A methionine, flexible and oily, lies at the heart of this site on the viral A-type inclusion protein from Arsenicibacter rosenii. More methionines surround it, forming a hydrophobic patch with charged edges, and a 91-residue minibinder is modelled against them. All structures and changes in binding here come from calculation, not experiment.

The target: MLLAFTACQSKTEQHEHHHGGAAKVVAEIDSVGQLEQEILAIHDSIMPQMSELMRLKKTVSAKIEATKDEAVKKGGLAVSGELEQADQAMMSWMNQYNGDTLKKLQPAQAMAYLRDQHGKVTEMRRTMHTSIDHAKAYVQP

The starting binder: DPLLAAVMAAGPSPELLEMYRQIKSPRDTRRHIRRVLRLLRENRRELAATAAEFAATSDRGERASDRQDMRAYRFFIAWLQFRLGRLRRQL

Here is the predicted structure of the unmutated complex.
């Protein structure tokens, strides 16, 4: 309902309630499902890299113990810290992501939860890649 | 199910219910189950390999590292088993 000729169109309030409801509800449902699948796909892409990360932690540690060069030792400690942070980020995310939580949320809350989770898992993937790349560079030279 | 509740609150039509069912498709759920089963096999294999390394070495540092890795693989396996159970209940 608007105002002009119905003069009252100055309704400045935006209300996305049940008008056009079926199409809008379906779009919201589709978006929640699609976003959850993307989050799970990102996680699945990272899981195989965890064994490489854990192996690199050992290799970096061995180089730190073997070197007498303080600059090499300091660089190794920094790289080791990055690997540990990536490891902890992965485990923390897996501990806190809970499909039962998602099941209990209304669609708008589910979208907000999933957007937050998407940011977290995306940052986790970036941190994983960066720490592995830095560790590979550190152990090769 | 908050998505189903939203569908019901909107006054469900056959089209809306069908789209809800497509999002919850058993075909997609079975695809995810297969992926989780593959990841379980991979992590179980890595756990076994790490346990073999632990048994074969006497170096304290290597054994400590292998114990940490075994804890990590056990955690991943438990998480994947929980996820698998949830997926199977959706069928």
């Amino acid at each position: 309902m608007l105002l002009a000729f119905t003069a009252c169109q100055s309704k400045t309030e935006q209300h996305e309630h049940h008008h056009g409801g079926a199409a809008k509800v379906v779009a919201e449902i589709d978006s929640v499902g699609q976003l959850e699948q993307e989050i799970l796909a990102i996680h699945d892409s990272i899981m195989p890299q965890m064994s490489e990360l854990m192996r690199l932690k050992k290799t970096v540690s061995a180089k730190i113990e073997a070197t007498k060069d303080e600059a090499v030792k300091k660089g190794g400690l920094a790289v080791s810290g990055e690997l540990e942070q990536a490891d902890q980020a992965m485990m923390s995310w897996m501990n806190q992501y809970n499909g039962d939580t998602l099941k209990k949320l209304q669609p708008a809350q589910a979208m907000a939860y999933l957007r937050d989770q998407h940011g977290k898992v995306t940052e986790m993937r970036r941190t994983m890649h960066t720490s592995i790349d830095h560790a590979k560079a550190y152990v090769q030279p | 199910d908050p998505l189903l509740a939203a569908v019901m609150a909107a006054g469900p039509s056959p089209e809306l219910l069908e789209m809800y069912r497509q999002i919850k498709s058993p075909r997609d759920t079975r695809r995810h189950i297969r992926r989780v089963l593959r990841l379980l096999r991979e992590n179980r294999r890595e756990l076994a390999a790490t346990a073999a390394e632990f048994a074969a070495t006497s170096d304290r540092g290597e054994r400590a590292s292998d114990r940490q890795d075994m804890r990590a693989y056990r955690f991943f396996i438990a998480w994947l088993q929980f996820r698998l159970g949830r997926l199977r209940r959706q069928l």

That central residue is the target's Met47, and the binder meets it with Leu39 from helix 2 and Phe76 and Leu80 from helix 3. Nearby, binder Phe75 and Trp79 cover target Met94, while binder Asp66 and Asp69 pair with target Lys58. Each trial edits the current lead, initially this starting design.

Trial 1: what does L3F/A9K do in helix 1?

Result: computed binding goes down. Binder Leu3 only grazes target Ile29, and Ala9 has no lasting partner. The variant cannot be placed reliably, so contacts do not explain the loss.

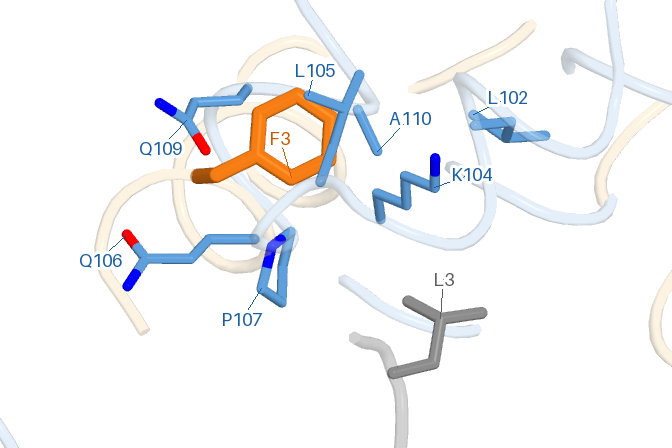
L3F overlaid on the earlier pose, with the old side chain gray, the new one orange, and target residues including Leu102, Leu105 and Pro107 blue. In every panel, a dashed line is a polar contact in that particular model; the text goes by what most predictions agree on, which may be fewer bonds.

Trial 2: how does A10S, which adds a hydroxyl to helix 1, fare?

Result: the calculation disfavors it. Binder Ala10 has no stable target contact at this stage, and the serine variant's placement is uncertain, leaving the cause unclear.

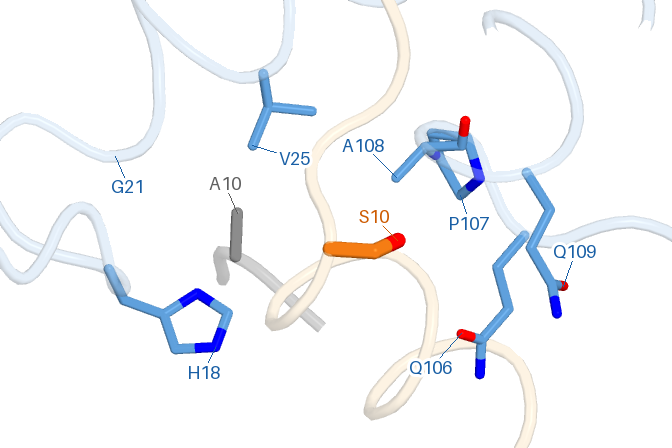
A10S overlaid on the earlier pose, near target His18, Gly21 and Val25.

Trial 3: what about P12G, in the loop after helix 1?

Result: computed binding goes up sharply, and this becomes the current lead. Pro12 has no regular partner, and Gly12 merely brushes target Ala22. But the pose shifts, bringing binder Ala10 against target Gly21 and binder Tyr20 against target Val26 and Asp30. Trading rigid proline for flexible glycine plausibly lets the neighbouring helices settle onto the target.

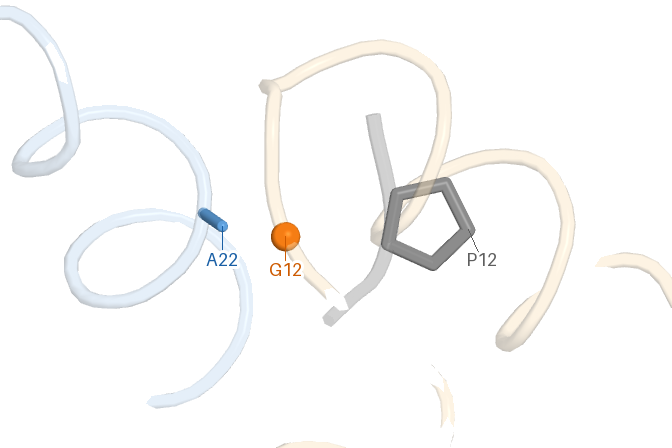
P12G beside target Ala22.

Trial 4: what happens with L16Y/D66M/F76L/R86Q?

Result: it is strongly disfavored by the calculation. In helix 2, Tyr16 trades packing on target Val26 for a hydrogen bond to the backbone of Asp30. In helix 3, Met66 loses the salt bridge to target Lys58, Gln86 loses those to target Glu36 and Asp100, and the smaller Leu76 no longer reaches target Met54. Any of these could contribute.

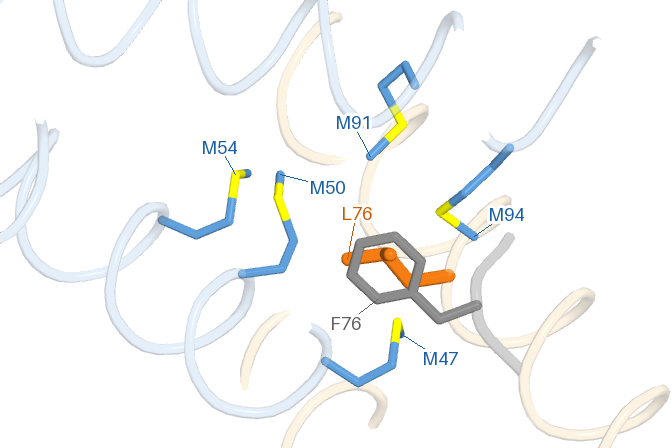
F76L among target Met47, Met50, Met54, Met91 and Met94.

Trial 5: how does L16E do alone?

Result: computed binding drops steeply. Glu16 forms a salt bridge with target Arg115, but the leucine's packing on target Val26 is gone, and the shifted pose costs contacts at binder Leu3, Ala10 and Tyr20. The new charge pair seems poor compensation for that fit.

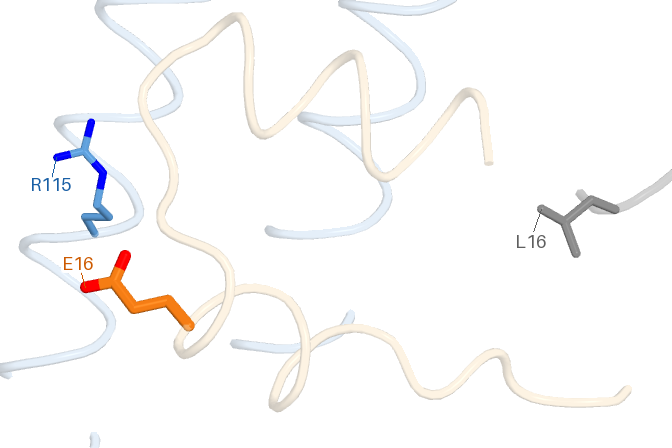
L16E with target Arg115, the old binder overlaid on the new pose.

Trial 6: what follows from A10Y?

Result: the edit is disfavored by the calculation. In the current lead, Ala10 nestles against target Gly21 and Ala22, sharing a backbone hydrogen bond with the latter. Tyr10 holds no consistent contact, and the binder sits differently, perhaps because so close an approach leaves no room for a ring.

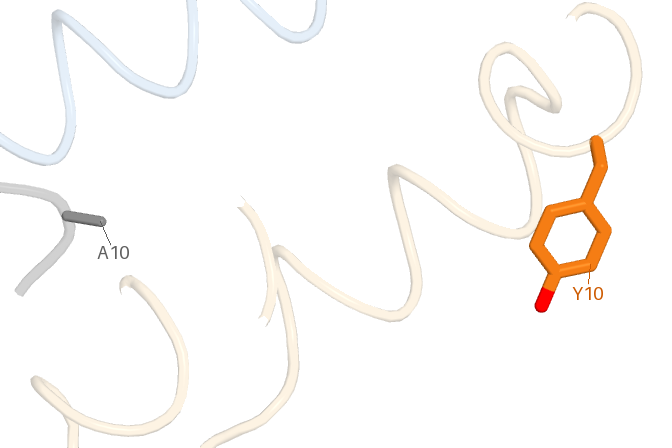
A10Y, with the old binder overlaid on the new pose and no target residue near enough to draw.

Trial 7: where does Y20V/D69Q take the design?

Result: computed binding goes far down. Binder Tyr20 lies across target Val26, Ile29 and Asp30 and hydrogen-bonds to the Asp30 backbone. The shorter valine, in a different pose, meets target Ser31 and Gln34 instead. Gln69 stays on target Met54 but has no charge to pair with Lys58. The two effects cannot be separated.

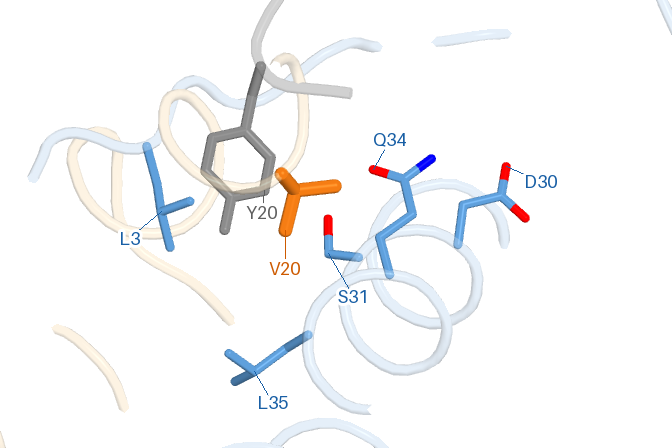
Y20V near target Asp30, Ser31 and Gln34, the old binder overlaid on the new pose.

Trial 8: what is the effect of L3W/L16I/D66H/R86Y?

Result: the calculation heavily disfavors it. The two binder leucines normally rest on target Ile29 and Val26, while binder Asp66 and Arg86 supply salt bridges at opposite ends of helix 3. With all four replaced, no dependable pose emerges, so the new contacts are unknown.

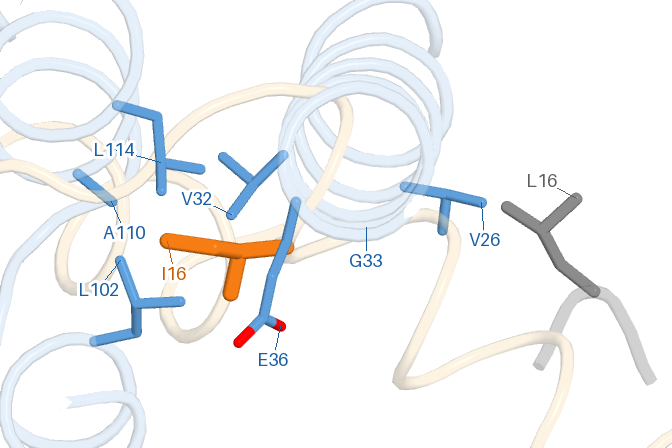
L16I overlaid on the earlier pose, near target Val26, Val32 and Gly33.

Trial 9: and L3H/R86L?

Result: computed binding falls a long way. Histidine puts a polar ring where leucine meets target Ile29, and Leu86 cannot reproduce arginine's salt bridges to target Glu36 and Asp100. Either mismatch might matter, but the model cannot settle where this variant sits.

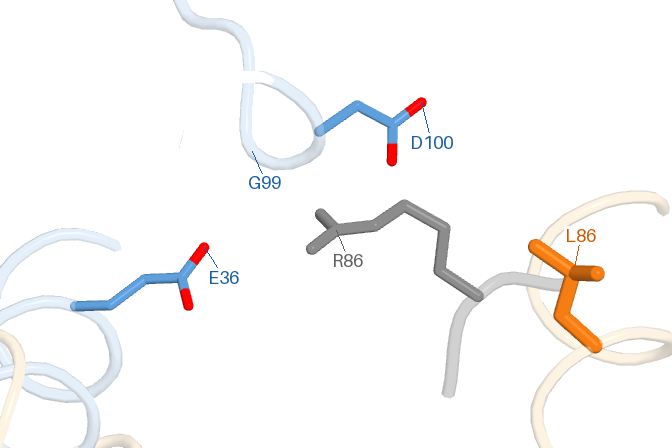
R86L overlaid on the earlier pose, with target Glu36, Gly99 and Asp100.

Trial 10: how does A10K/S65D/R83H/R86N compare?

Result: it is sharply disfavored by the calculation. The pose changes, and none of the new side chains keeps a steady hold on the target. Binder Arg83 had offered packing on target Leu40 and a salt bridge to Asp44. Removing both arginines from an acidic stretch is a plausible cost, though the snug Ala10 contact disappears too.

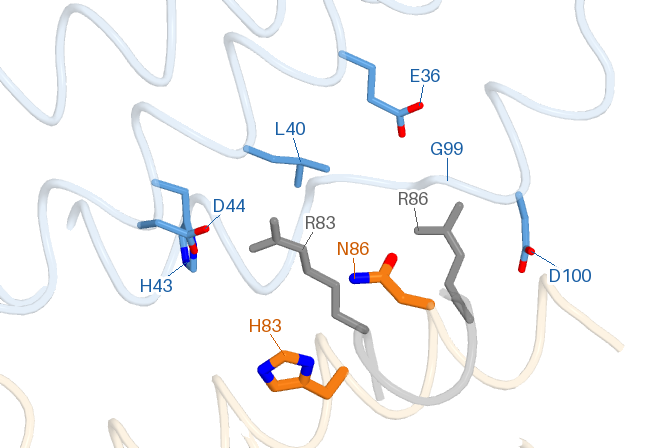
R86N and R83H with target Glu36, Leu40, Asp44 and Asp100.

Trial 11: what comes of E46Q/F75L/W79Y/R86Y?

Result: computed binding goes down greatly. In a new pose, Gln46 is off target Ser51, while Leu75 still finds the methionine patch. Tyr79 lacks tryptophan's packing on target Trp93 and Met94 and its hydrogen bond to the Met94 backbone. Tyr86 replaces salt bridges with packing and a hydrogen bond to target Gln37. Fresh contacts do not guarantee a better prediction.

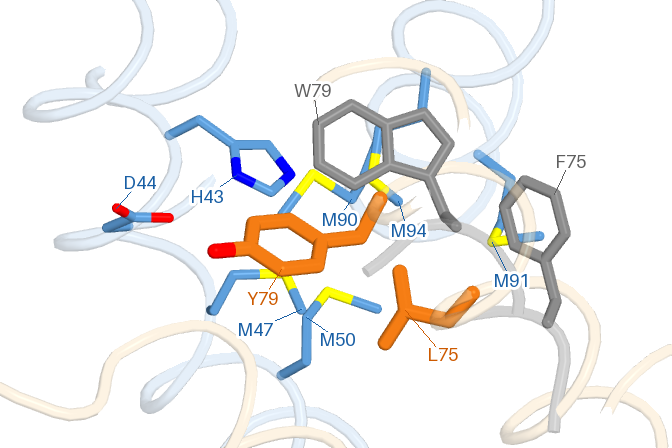
W79Y and F75L with target His43, Met47, Met91 and Met94.

Trial 12: what does K24M/D69N/F75A/F76M bring?

Result: computed binding is about level, and the current lead stays. Met76 keeps most of phenylalanine's methionine partners, Ala75 only skims the patch, and Asn69 gives up the bridge to target Lys58. Gains may offset these losses: binder Met24 reaches target Gln37, binder Ala72 meets target Met91, and binder Gln68 hydrogen-bonds to target Glu84.

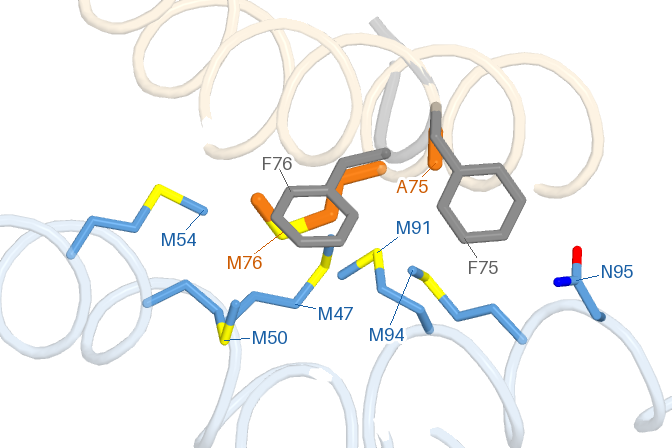
F76M and F75A with target Met47, Met50, Met91 and Met94.

Trial 13: how about L3A/K24R?

Result: the calculation disfavors the pair by a wide margin. Locally little changes, as Ala3 still touches target Ile29 and position 24 goes from grazing target Gly33 to grazing Gln37. The cost may lie in the shifted pose, which loses packing by binder Ala10 and Tyr20.

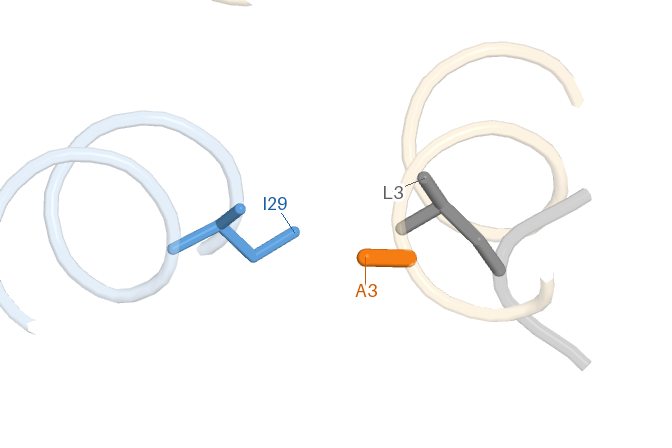
L3A beside target Ile29.

Trial 14: what happens with H32Q/E46Q/F54Y/D69N?

Result: the set is favored by the calculation, and all four edits enter the current lead. Gln32 retains the hydrogen bond to target Gln37, Gln46 remains on target Ser51, and binder position 54 still has no firm contact. Asn69 keeps target Met54 but loses the Lys58 salt bridge. Elsewhere, binder Met19 and Ile23 take over target Val26 and Asp30 from binder Tyr20. These contacts offer no clear reason for the gain.

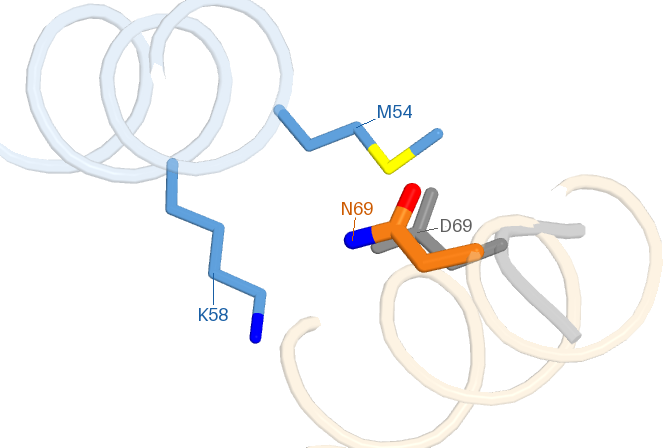
D69N with target Met54 and Lys58.

Trial 15: how does Q32N/E53Q/F75H/R86K fare?

Result: computed binding goes down. The shorter Asn32 loses the hydrogen bond to target Gln37, and Gln53 turns a salt bridge with target Lys58 into a hydrogen bond. His75 stays on target Met91 and Met94 and hydrogen-bonds to Asn95. Lys86, though still positive, drops the bridge to target Glu36, hinting that arginine's reach and shape matter as well as its charge.

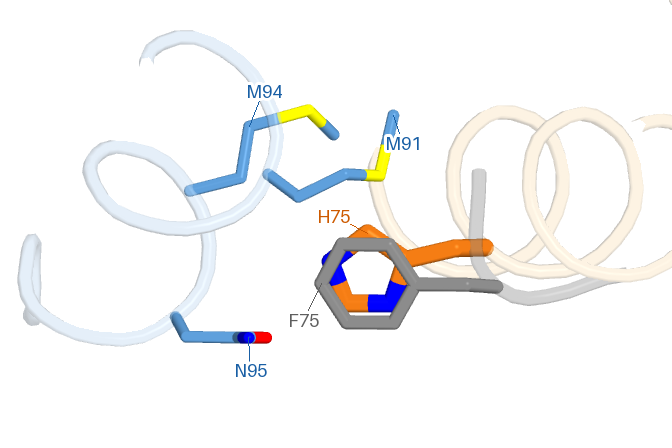
F75H with target Met91, Met94 and Asn95.

Trial 16: what does P26L/E42M do in helix 2?

Result: computed binding goes up, and both edits are carried forward. Glu42 has no settled partner, whereas Met42 lies against target Met47 and Pro48, extending the binder's hydrophobic cover. That is an appealing explanation, but Leu26, without a target contact of its own, could help by changing the helix. The pose also shifts, bringing binder Tyr20 and Arg21 onto target Ile29 as helix 1 loses contacts.

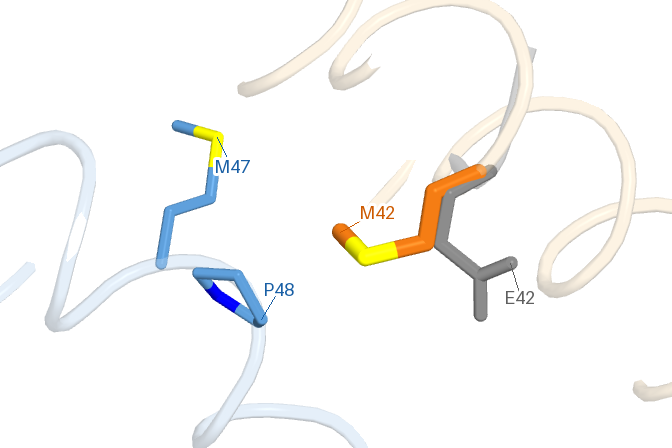
E42M with target Met47 and Pro48.

Trial 17: what is the effect of Q46H/R83N?

Result: it is strongly disfavored by the calculation. His46 keeps the contact with target Ser51, but Asn83 loses both the packing on target Leu40 and the salt bridge to Asp44, and the pose moves. The missing arginine is the likelier cause, although it is not tested alone.

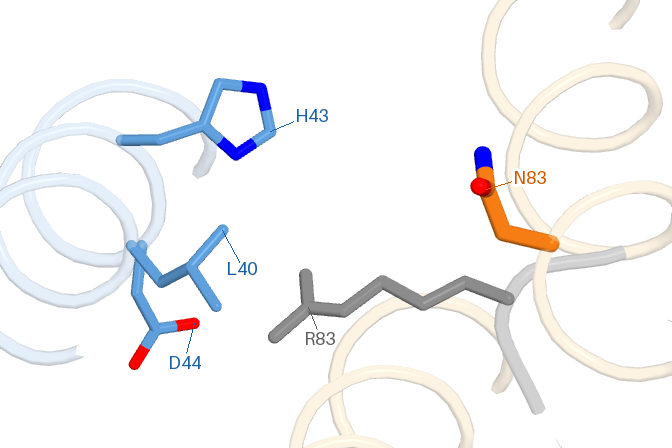
R83N with target Leu40, His43 and Asp44.

The best design overall comes from trial 16 and carries P12G/P26L/H32Q/E42M/E46Q/F54Y/D69N. Its computed binding is far above that of the start, and its interface is predicted with confidence.

Its sequence: DPLLAAVMAAGGSPELLEMYRQIKSLRDTRRQIRRVLRLLRMNRRQLAATAAEYAATSDRGERASDRQNMRAYRFFIAWLQFRLGRLRRQL

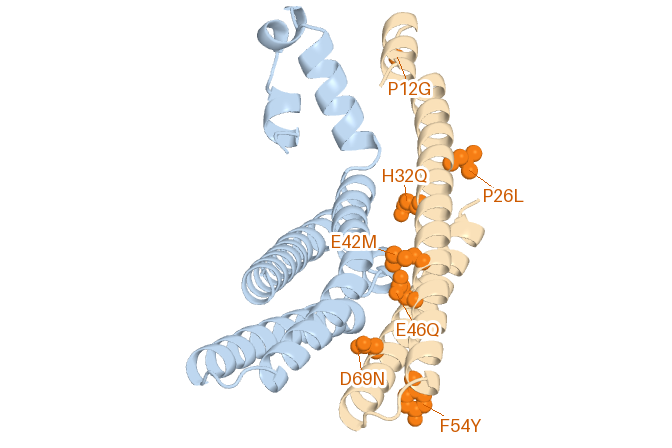
The final complex, with the target pale blue, the binder pale orange, and side chains that differ from the start as orange spheres.

For this target, the predictions favor broad hydrophobic cover over the methionine patch. Binder Leu39, Met42, Phe76 and Leu80 surround target Met47, binder Tyr73 and Asn69 rest on target Met54, and binder Phe75 and Trp79 cover target Met94, the tryptophan adding a hydrogen bond to its backbone. There is some latitude here: alanine at 75 and methionine at 76 are tolerated in one combination, and position 69 need not be charged.

At the edges, they favor complementary charges: binder Glu53 and Asp66 facing target Lys58, binder Arg35 and Arg83 facing target Asp44, and binder Arg86 facing target Asp100. They also favor glycine at binder position 12, the only edit shown to raise computed binding by itself. They argue against serine or tyrosine at binder position 10, glutamate at 16, and replacing Arg83 or Arg86. Those arginines are only ever changed alongside other residues, but every variant lacking either is disfavored by the calculation.